# Shaping an antibody interface against a bacterial repeat domain

An arginine projects from a loop of our target, offering a binder both a positive charge and a long hydrocarbon stem. The target is a bacterial repeat domain-containing protein from Cytophagia, possibly just one domain of it, and the binder is an antibody Fv.

Target sequence: MRFVFILFLISCSSKENIQPNLSIESDDVFFISFSKKSGYGIITDRHSCLGRNELFTCELKSDFYLKNITIEVWAFPADGYDFIGWSGSYNSKENPILVKVDSNKNIIAEFSN

Starting design: VH: QVQLVQSGAEVKKPGSSVKVSCKASGGTFSISAVSWVRQAPGQGLEWMGWIYPILDTTNYAQKFQGRVIITADESSNTAYMELNSLKSEDTAVYYCAKQSYYYDDDDELKFNGGLDIWGQGTMVTVSS VL: DIVLTQTPLSLPVSLGDQASISCRSSQSLLESDGENYLHWYLQKPGQSPKLLIYKASNRASGVPDRFSGSGSGTDFTLKISRVEAEDLGVYFCSQSPIEQPITFGAGTKLELK

The predicted pose of the binder on its target:
């Protein structure tokens, strides 16, 4: 089982302190950015949820992802907001969207109150 | 201005079950966990469990493990708590409560850890 | 489970008095982020509990500045600088930051002499 940098599980800052075989992994990935155009909410795959006790969040991080996987990407608005749609690499009002990691992608959610 | 509105009071016989609903209006459950807390007459607060609806993940207090089922329906913004095999000592007011969160100056989601929004409570009376 | 011990269990006061309520935890509530995950609630007669203080010392929205929280680790205090009639009721401390069930203190009833 491969150990992904941890990320540094907690620090979440830059990349990479501990560098396993970077050249092998860099050939097998694309960069996916996740951002919000306006408003408040979270962008999640409903699986990337790590935290302490009940304080965790399920937000996807902008990072490198394995080529040719498909990510089910959900938008959940904060209280008082509605999800308006996706822009960037995808232009859609569907929720979720399926993001195939076949190029670098820019996934932008919009929320409005 | 999320509000949590619970179903009405119930009178139950020992050995039966109760299912209390908690509907969110003005917002959704999805970003934060929903807890269920009960209070027997004249007594303190007792946490029963929570659900995190995005993952459909629950955590139950050991005292209630095997008797409590907490669920959520995202389409209706409603959480449910079902308590089975009721006993007279289950007579209490049952609350749903939502964990609070805020966005900091960098627009990062933060949880304050407390239960900020509470339903009005549902009295469940178990009598023979 | 983390046990929270409140003292006193009953606190008779006159309007205008200072009041001080203690909460002691069986384990430290200080997390690696430097925050203490100890919270205070007020439950007025016939009402749901209301969050007053979160993470030991932060006032929730709309809570008057006569309420203050302090402490770290295992010892925490809620103070009311000048008790008003709307402050009467039962005060509970609670903890949530550790991978344990949420627990509450037994409560402190603030009541008129």
């Amino acid at each position: 089982m491969r150990f992904v940098f941890i990320l540094f599980l907690i620090s979440c800052s830059s990349k990479e302190n501990i560098q396993p075989n970077l050249s092998i992994e860099s050939d097998d990935v694309f960069f996916i950015s996740f951002s919000k155009k306006s408003g408040y909410g979270i962008i999640t795959d409903r699986h990337s949820c790590l935290g302490r006790n009940e304080l965790f969040t399920c937000e996807l991080k902008s990072d490198f992802y394995l080529k040719n996987i498909t990510i089910e990407v959900w938008a959940f608005p904060a209280d008082g907001y509605d999800f308006i749609g996706w822009s960037g690499s995808y232009n859609s009002k569907e929720n979720p969207i399926l993001v195939k990691v076949d190029s670098n992608k820019n996934i932008i959610a919009e929320f409005s109150n | 201005q999320v509000q949590l509105v619970q179903s009405g009071a119930e009178v139950k016989k020992p050995g039966s079950s109760v299912k209390v609903s908690c509907k969110a209006s003005g917002g959704t459950f999805s970003i934060s966990a929903v807890s269920w807390v009960r209070q027997a007459p004249g007594q303190g607060l007792e946490w029963m469990g929570w659900i995190y609806p995005i993952l459909d993940t629950t955590n139950y207090a050991q005292k209630f493990q095997g008797r409590v089922i907490i669920t959520a329906d995202e389409s209706s913004n409603t959480a449910y708590m079902e308590l089975n095999s009721l006993k007279s000592e289950d007579t209490a007011v049952y609350y749903c409560a939502k964990q609070s969160y805020y966005y900091d100056d960098d627009d990062e989601l933060k949880f304050n850890g407390g239960l900020d929004i509470w339903g009005q409570g549902t009295m469940v009376t178990v009598s023979s | 489970d983390i046990v929270l011990t409140q003292t006193p269990l009953s606190l008779p006061v006159s309007l205008g008095d200072q009041a001080s309520i203690s909460c002691r935890s069986s384990q430290s509530l200080l997390e690696s982020d430097g925050e203490n995950y100890l919270h205070w609630y007020l439950q007025k007669p016939g009402q749901s509990p209301k969050l007053l203080i979160y993470k030991a010392s932060n006032r929730a929205s709309g809570v008057p500045d006569r309420f203050s929280g302090s402490g770290s680790g295992t010892d925490f205090t809620l103070k009311i600088s000048r008790v008003e009639a709307e402050d009467l009721g039962v005060y509970f401390c609670s903890q949530s930051p550790i991978e344990q069930p949420i627990t509450f203190g037994a409560g402190t009833k603030l009541e008129l002499k």

Every structure here, and every judgment of whether binding rises, falls or holds, is computed rather than measured. Numbering is sequential along each chain, and residues without a heavy-chain or light-chain label belong to the target.

That arginine, Arg46, initially forms a salt bridge with heavy-chain Glu74 and lies against CDR-H2. CDR-H3 reaches Tyr40, Phe56 and Asp79, while the light chain meets Arg52 and Asn53. Each mutant is made from the running best, at first the starting design, and only improvements are carried forward.

## 1. Heavy-chain Y52P

After Y52P, the predicted affinity is far lower. Heavy-chain Tyr52, in CDR-H2, rests against Phe56 and Cys58, but the mutant cannot be placed reliably. Proline removes the aromatic ring and restricts the backbone, and either could matter.

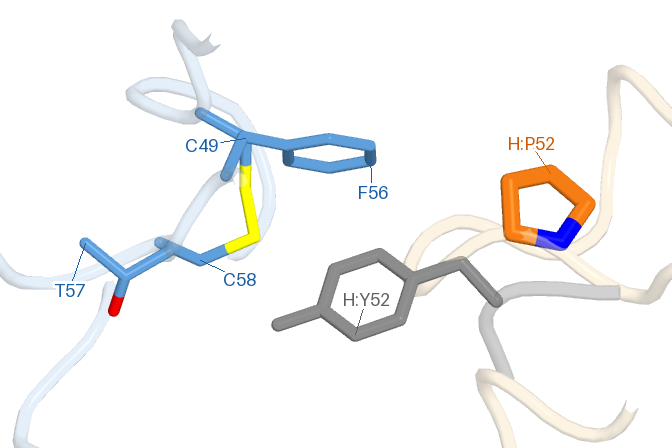
Heavy-chain Y52P laid onto the earlier pose near target Phe56 and Cys58, with the old side chain gray, the new one orange and target residues blue. In every panel, a dashed line is a polar contact in that particular model; some don't hold up in repeat predictions, and the text doesn't count them.

## 2. Heavy-chain Y52T

In terms of predicted binding, Y52T is a step backward from the running best. Threonine still touches Phe56 but misses Cys58. The pose shifts, and heavy-chain Phe111 loses Phe56. A small side chain probably cannot span this surface as tyrosine does.

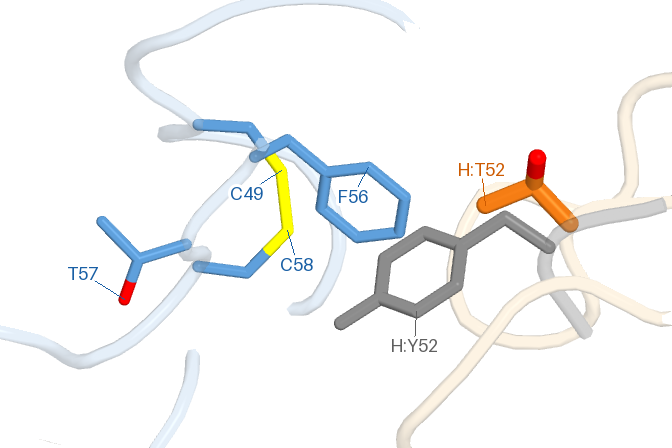
Heavy-chain Y52T near target Phe56 and Cys58.

## 3. Heavy-chain Y103D

Mutant Y103D has lower computed affinity than the running best. Heavy-chain Tyr103, in CDR-H3, lies against Tyr40 and hydrogen-bonds to the Gly41 backbone. Aspartate keeps only the Tyr40 contact, and heavy-chain Tyr101 loses a hydrogen bond to Asp79. A short, charged group seems a poor replacement for the ring.

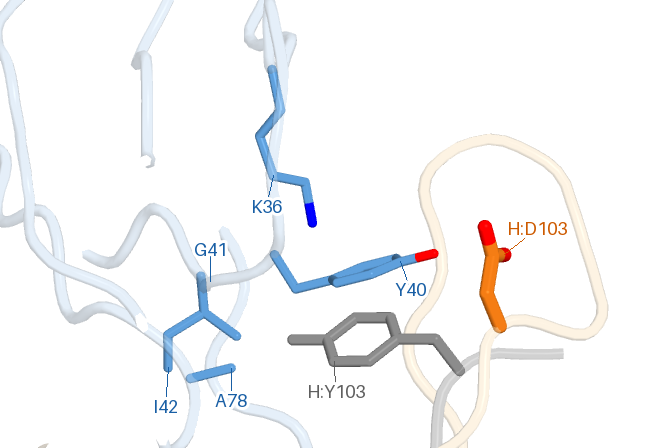
Heavy-chain Y103D near target Tyr40 and Gly41.

## 4. Heavy-chain Y103F + light-chain E99V

After Y103F + E99V, the predicted affinity is higher, and this mutant becomes the running best. Heavy-chain Phe103 gives up the hydrogen bond but nestles against Tyr40, Gly41, Ile42 and Ala78. In CDR-L3, light-chain Glu99 only grazes Asn53, and its valine replacement makes no lasting contact. Broader nonpolar packing by the ring is a plausible explanation, although neither substitution is isolated.

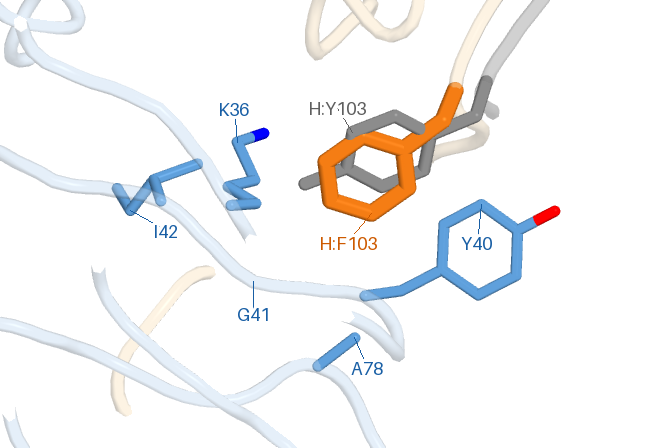
Heavy-chain Y103F near target Tyr40, Gly41, Ile42 and Ala78.

## 5. Heavy-chain P53A + light-chain P97R

In terms of predicted binding, P53A + P97R is neither a gain nor a loss, so the running best stands. The backbone of heavy-chain Pro53 hydrogen-bonds to Arg46, which alanine merely brushes. Light-chain position 97 has no stable contact before or after. That hydrogen bond appears dispensable here.

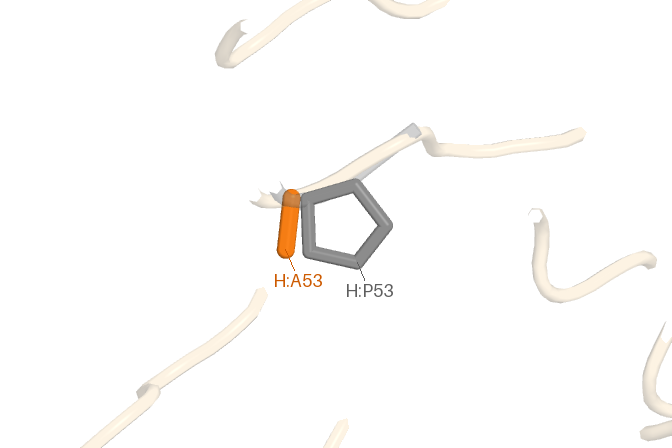
Heavy-chain P53A, with no target residue close enough to be drawn.

## 6. Heavy-chain F103N + F111V

Mutant F103N + F111V falls far below the running best in computed affinity. Heavy-chain Asn103 retains Tyr40 but loses Gly41, Ile42 and Ala78. Further along CDR-H3, valine touches Leu55, whereas heavy-chain Phe111 meets Phe56. Both substitutions remove aromatic surface, and this mutant cannot apportion the cost.

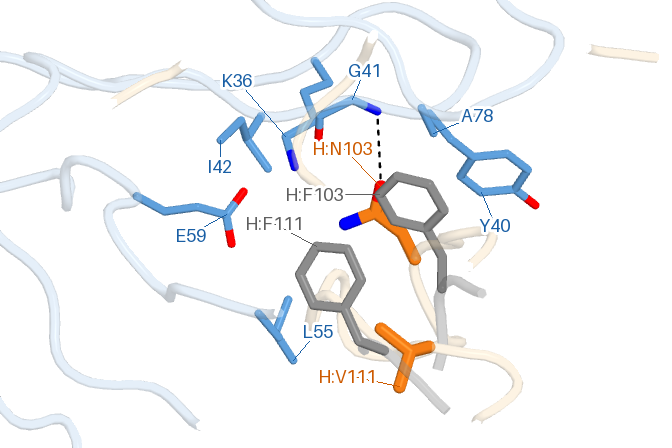
Heavy-chain F103N + F111V near target Tyr40, Ile42, Leu55 and Ala78.

## 7. Heavy-chain I31T + Y101S

After I31T + Y101S, the predicted affinity is far lower. Heavy-chain Ile31, in CDR-H1, covers Ile42, Phe76, Pro77 and Ala78. Heavy-chain Tyr101 lies along Ala78 and Asp79, hydrogen-bonding to the aspartate's side chain and backbone. The mutant yields no trustworthy pose, perhaps because smaller, polar residues leave this stretch uncovered.

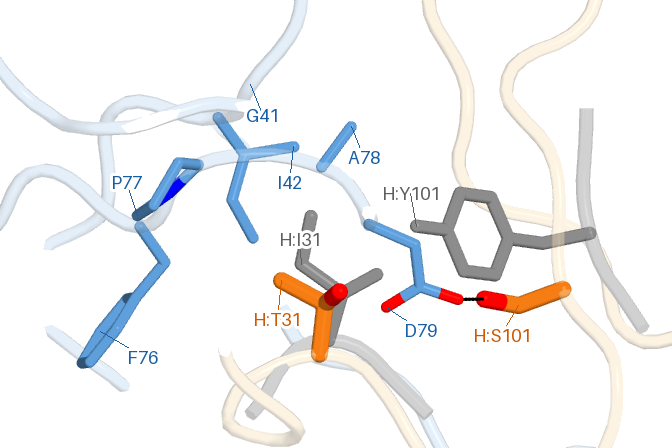
Heavy-chain I31T + Y101S near target Ile42, Phe76, Ala78 and Asp79.

## 8. Heavy-chain F103S + light-chain P97N

In terms of predicted binding, F103S + P97N is a long step backward. Serine keeps no stable hold on the patch that heavy-chain Phe103 covers, and light-chain position 97 again makes no lasting contact. The pose shifts and heavy-chain Tyr101 loses Ala78. Removing the ring is the likelier cause.

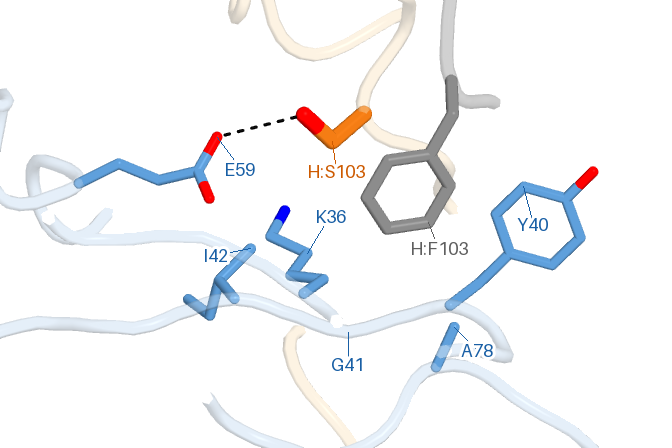
Heavy-chain F103S near target Tyr40, Ile42 and Ala78.

## 9. Heavy-chain L55I

Mutant L55I has higher computed affinity and becomes the running best. In CDR-H2, heavy-chain Leu55 touches Arg46, Ser48, Phe56 and Thr57. Isoleucine keeps Arg46 and trades the rest for Cys49 and Cys58, while heavy-chain Tyr52 moves from Thr57 back to Cys58. The isomers are similarly hydrophobic, so shape probably matters: branching nearer the backbone may fit better against the cysteines.

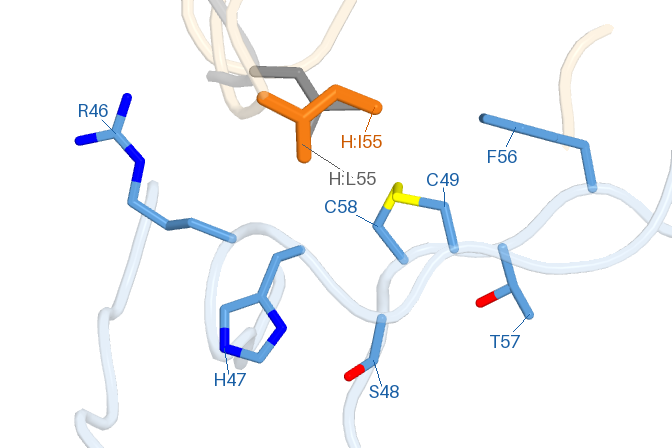
Heavy-chain L55I near target Arg46, Cys49, Thr57 and Cys58.

## 10. Heavy-chain I55P + F103E

After I55P + F103E, the predicted affinity is far lower. Proline replaces the side chain lying on Arg46 and the cysteines, and glutamate brings charge to the patch around Ile42. Either could be disruptive, but no dependable pose emerges to show how.

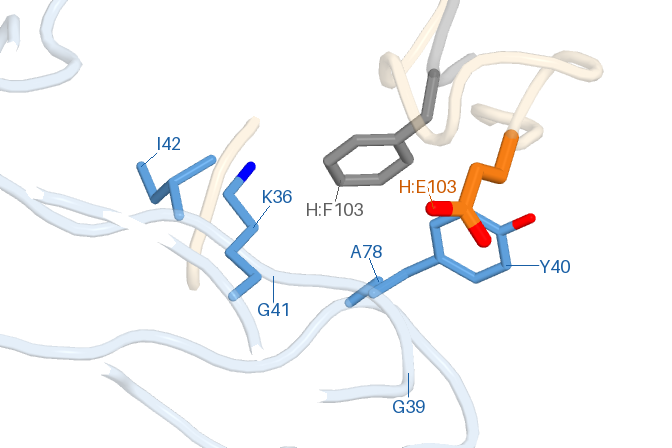
Heavy-chain F103E laid onto the earlier pose near target Tyr40, Ile42 and Ala78.

## 11. Heavy-chain E108D

In terms of predicted binding, E108D is a step backward. Heavy-chain Glu108, in CDR-H3, forms a salt bridge with Lys61. Aspartate preserves it but sits close to the negative Glu59, and the pose shifts. The shorter side chain apparently reaches its partner at the price of repulsion.

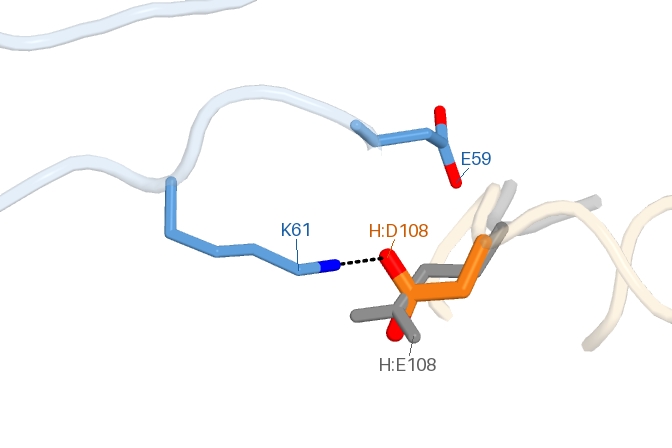
Heavy-chain E108D near target Glu59 and Lys61.

## 12. Heavy-chain D107G + F111Y

Mutant D107G + F111Y has lower computed affinity than the running best. Glycine keeps the backbone hydrogen bond that heavy-chain Asp107 makes to Lys36. Heavy-chain Tyr111 retains Phe56, hydrogen-bonds to its backbone and adds Leu55. These local contacts do not explain the decline, though farther away light-chain Glu31 lets go of Asn53.

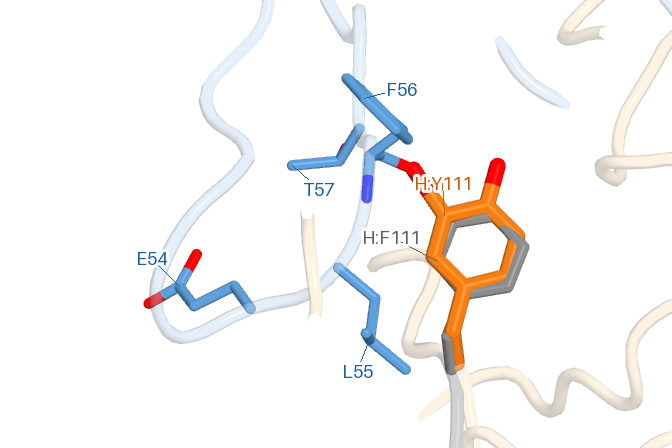
Heavy-chain F111Y near target Leu55 and Phe56.

## 13. Heavy-chain L109Y

After L109Y, the predicted affinity is lower. Like heavy-chain Leu109 in CDR-H3, tyrosine touches Ile42 and hydrogen-bonds through its backbone to Glu59. Elsewhere, light-chain Glu31 loses its salt bridge to Arg52, and light-chain Tyr37 its bond to the Glu54 backbone. The extra bulk may unsettle the wider interface.

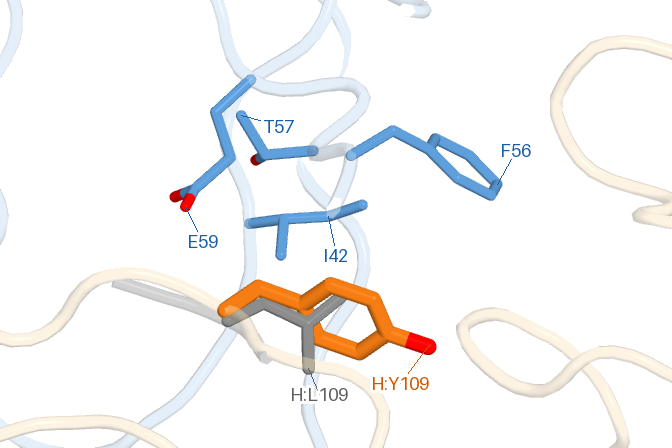
Heavy-chain L109Y near target Ile42 and Glu59.

## 14. Heavy-chain F103N

In terms of predicted binding, F103N is a large setback. Asparagine again keeps only Tyr40 from the ring's patch. The pose shifts, breaking CDR-H3 backbone hydrogen bonds to Lys36 and Glu59. This substitution is costly by itself, suggesting that the ring helps seat the whole loop.

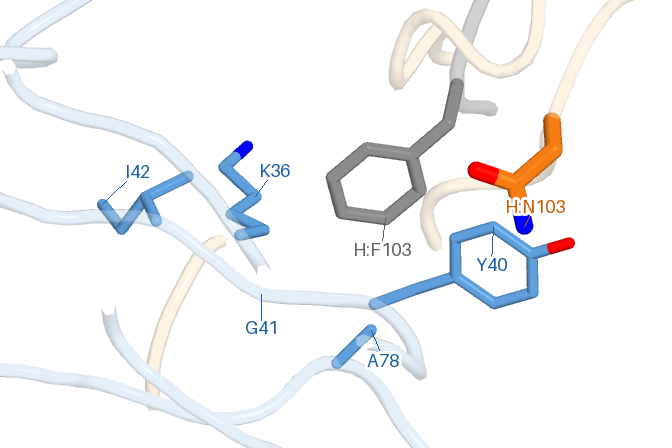
Heavy-chain F103N near target Tyr40, Gly41, Ile42 and Ala78.

## 15. Heavy-chain I55P

Mutant I55P falls far below the running best in computed affinity. Proline touches Ser48 in place of Arg46, Cys49 and Cys58. As the pose shifts, heavy-chain Tyr52 loses Cys58 and heavy-chain Ile31 loses Phe76. Proline probably lacks the reach needed here and may also distort CDR-H2.

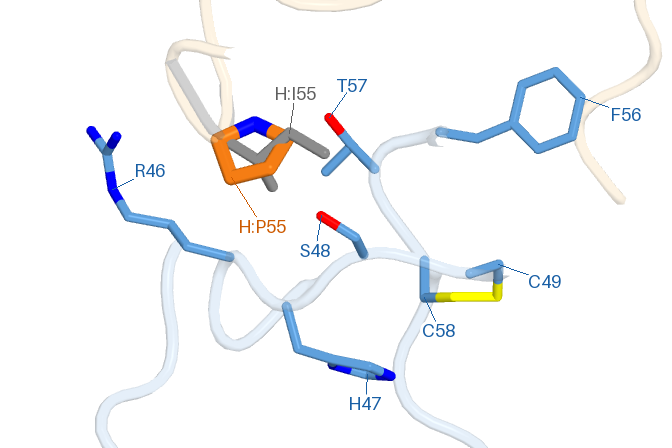
Heavy-chain I55P near target Arg46, Ser48, Cys49 and Cys58.

## 16. Heavy-chain F103G + light-chain Q100V

After F103G + Q100V, the predicted affinity is far lower. Glycine vacates the ring's patch and only skims Tyr40. Light-chain position 100, in CDR-L3, swaps a faint contact with Arg52 for one with Asn53. The pose shifts and heavy-chain Tyr101 releases Asp79. The missing ring is again the likely cause, given mutant 14.

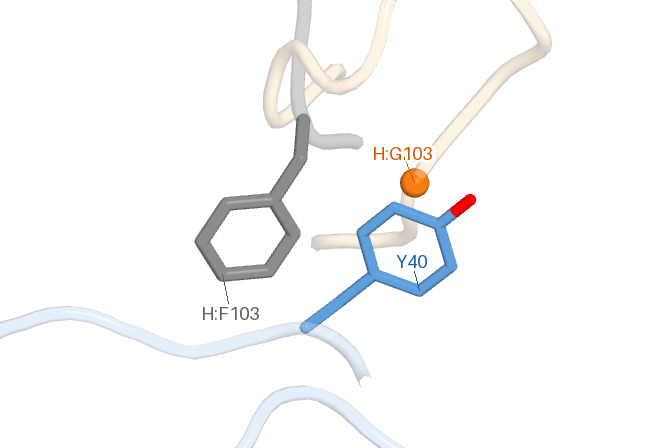
Heavy-chain F103G near target Tyr40, with the old binder laid onto the new pose.

## 17. Heavy-chain D107G

In terms of predicted binding, D107G is a step backward. The backbone hydrogen bond to Lys36 gives way to glancing contacts with Lys36 and Glu59, and the pose shifts. That bond survives in mutant 12, which also declines, so added flexibility in CDR-H3 may better explain both results.

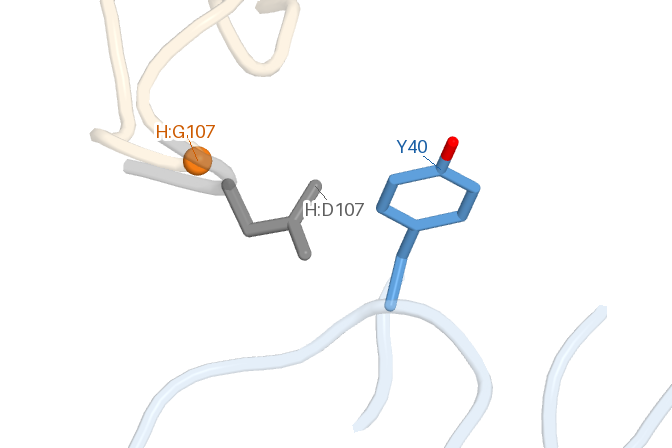
Heavy-chain D107G near target Tyr40.

## What this target wants

The overall best is mutant 9, carrying heavy-chain L55I + Y103F and light-chain E99V. Its predicted binding is far better than that of the starting design, and its interface is modelled with confidence.

Final design: VH: QVQLVQSGAEVKKPGSSVKVSCKASGGTFSISAVSWVRQAPGQGLEWMGWIYPIIDTTNYAQKFQGRVIITADESSNTAYMELNSLKSEDTAVYYCAKQSYYFDDDDELKFNGGLDIWGQGTMVTVSS VL: DIVLTQTPLSLPVSLGDQASISCRSSQSLLESDGENYLHWYLQKPGQSPKLLIYKASNRASGVPDRFSGSGSGTDFTLKISRVEAEDLGVYFCSQSPIVQPITFGAGTKLELK

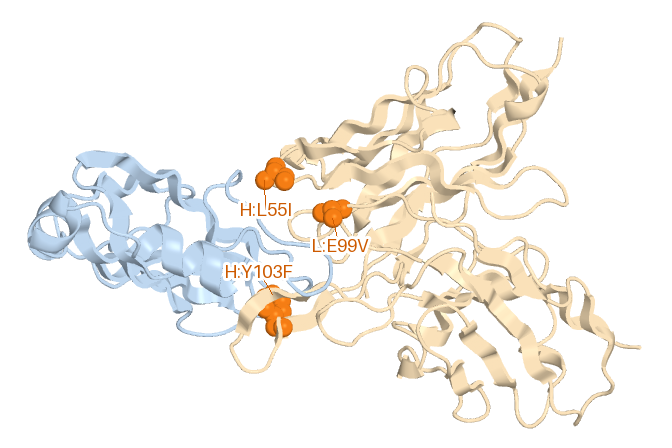
The final complex, with the target pale blue, the binder pale orange and side chains that differ from the start as orange spheres.

The predictions favor well-fitted nonpolar side chains at two places. Heavy-chain position 103 needs an aromatic ring, with phenylalanine covering Tyr40, Gly41, Ile42 and Ala78. Heavy-chain position 55 does best with isoleucine against Arg46, Cys49 and Cys58, alongside heavy-chain Tyr52 on Phe56 and Cys58.

Around these, they favor keeping heavy-chain Glu108 for its reach to Lys61, Leu109 against Ile42, and Asp107 within the loop. Heavy-chain Ile31 near Phe76, Tyr101 on Asp79 and Phe111 on Phe56 also look worth keeping, although each is changed only in combination. Heavy-chain Pro53 and light-chain Pro97 appear more tolerant.

The predictions disfavor small or charged residues at heavy-chain 103, proline at heavy-chain 52 or 55, glycine at heavy-chain 107, added bulk at heavy-chain 109, and a shortened acidic side chain beside the target's Glu59.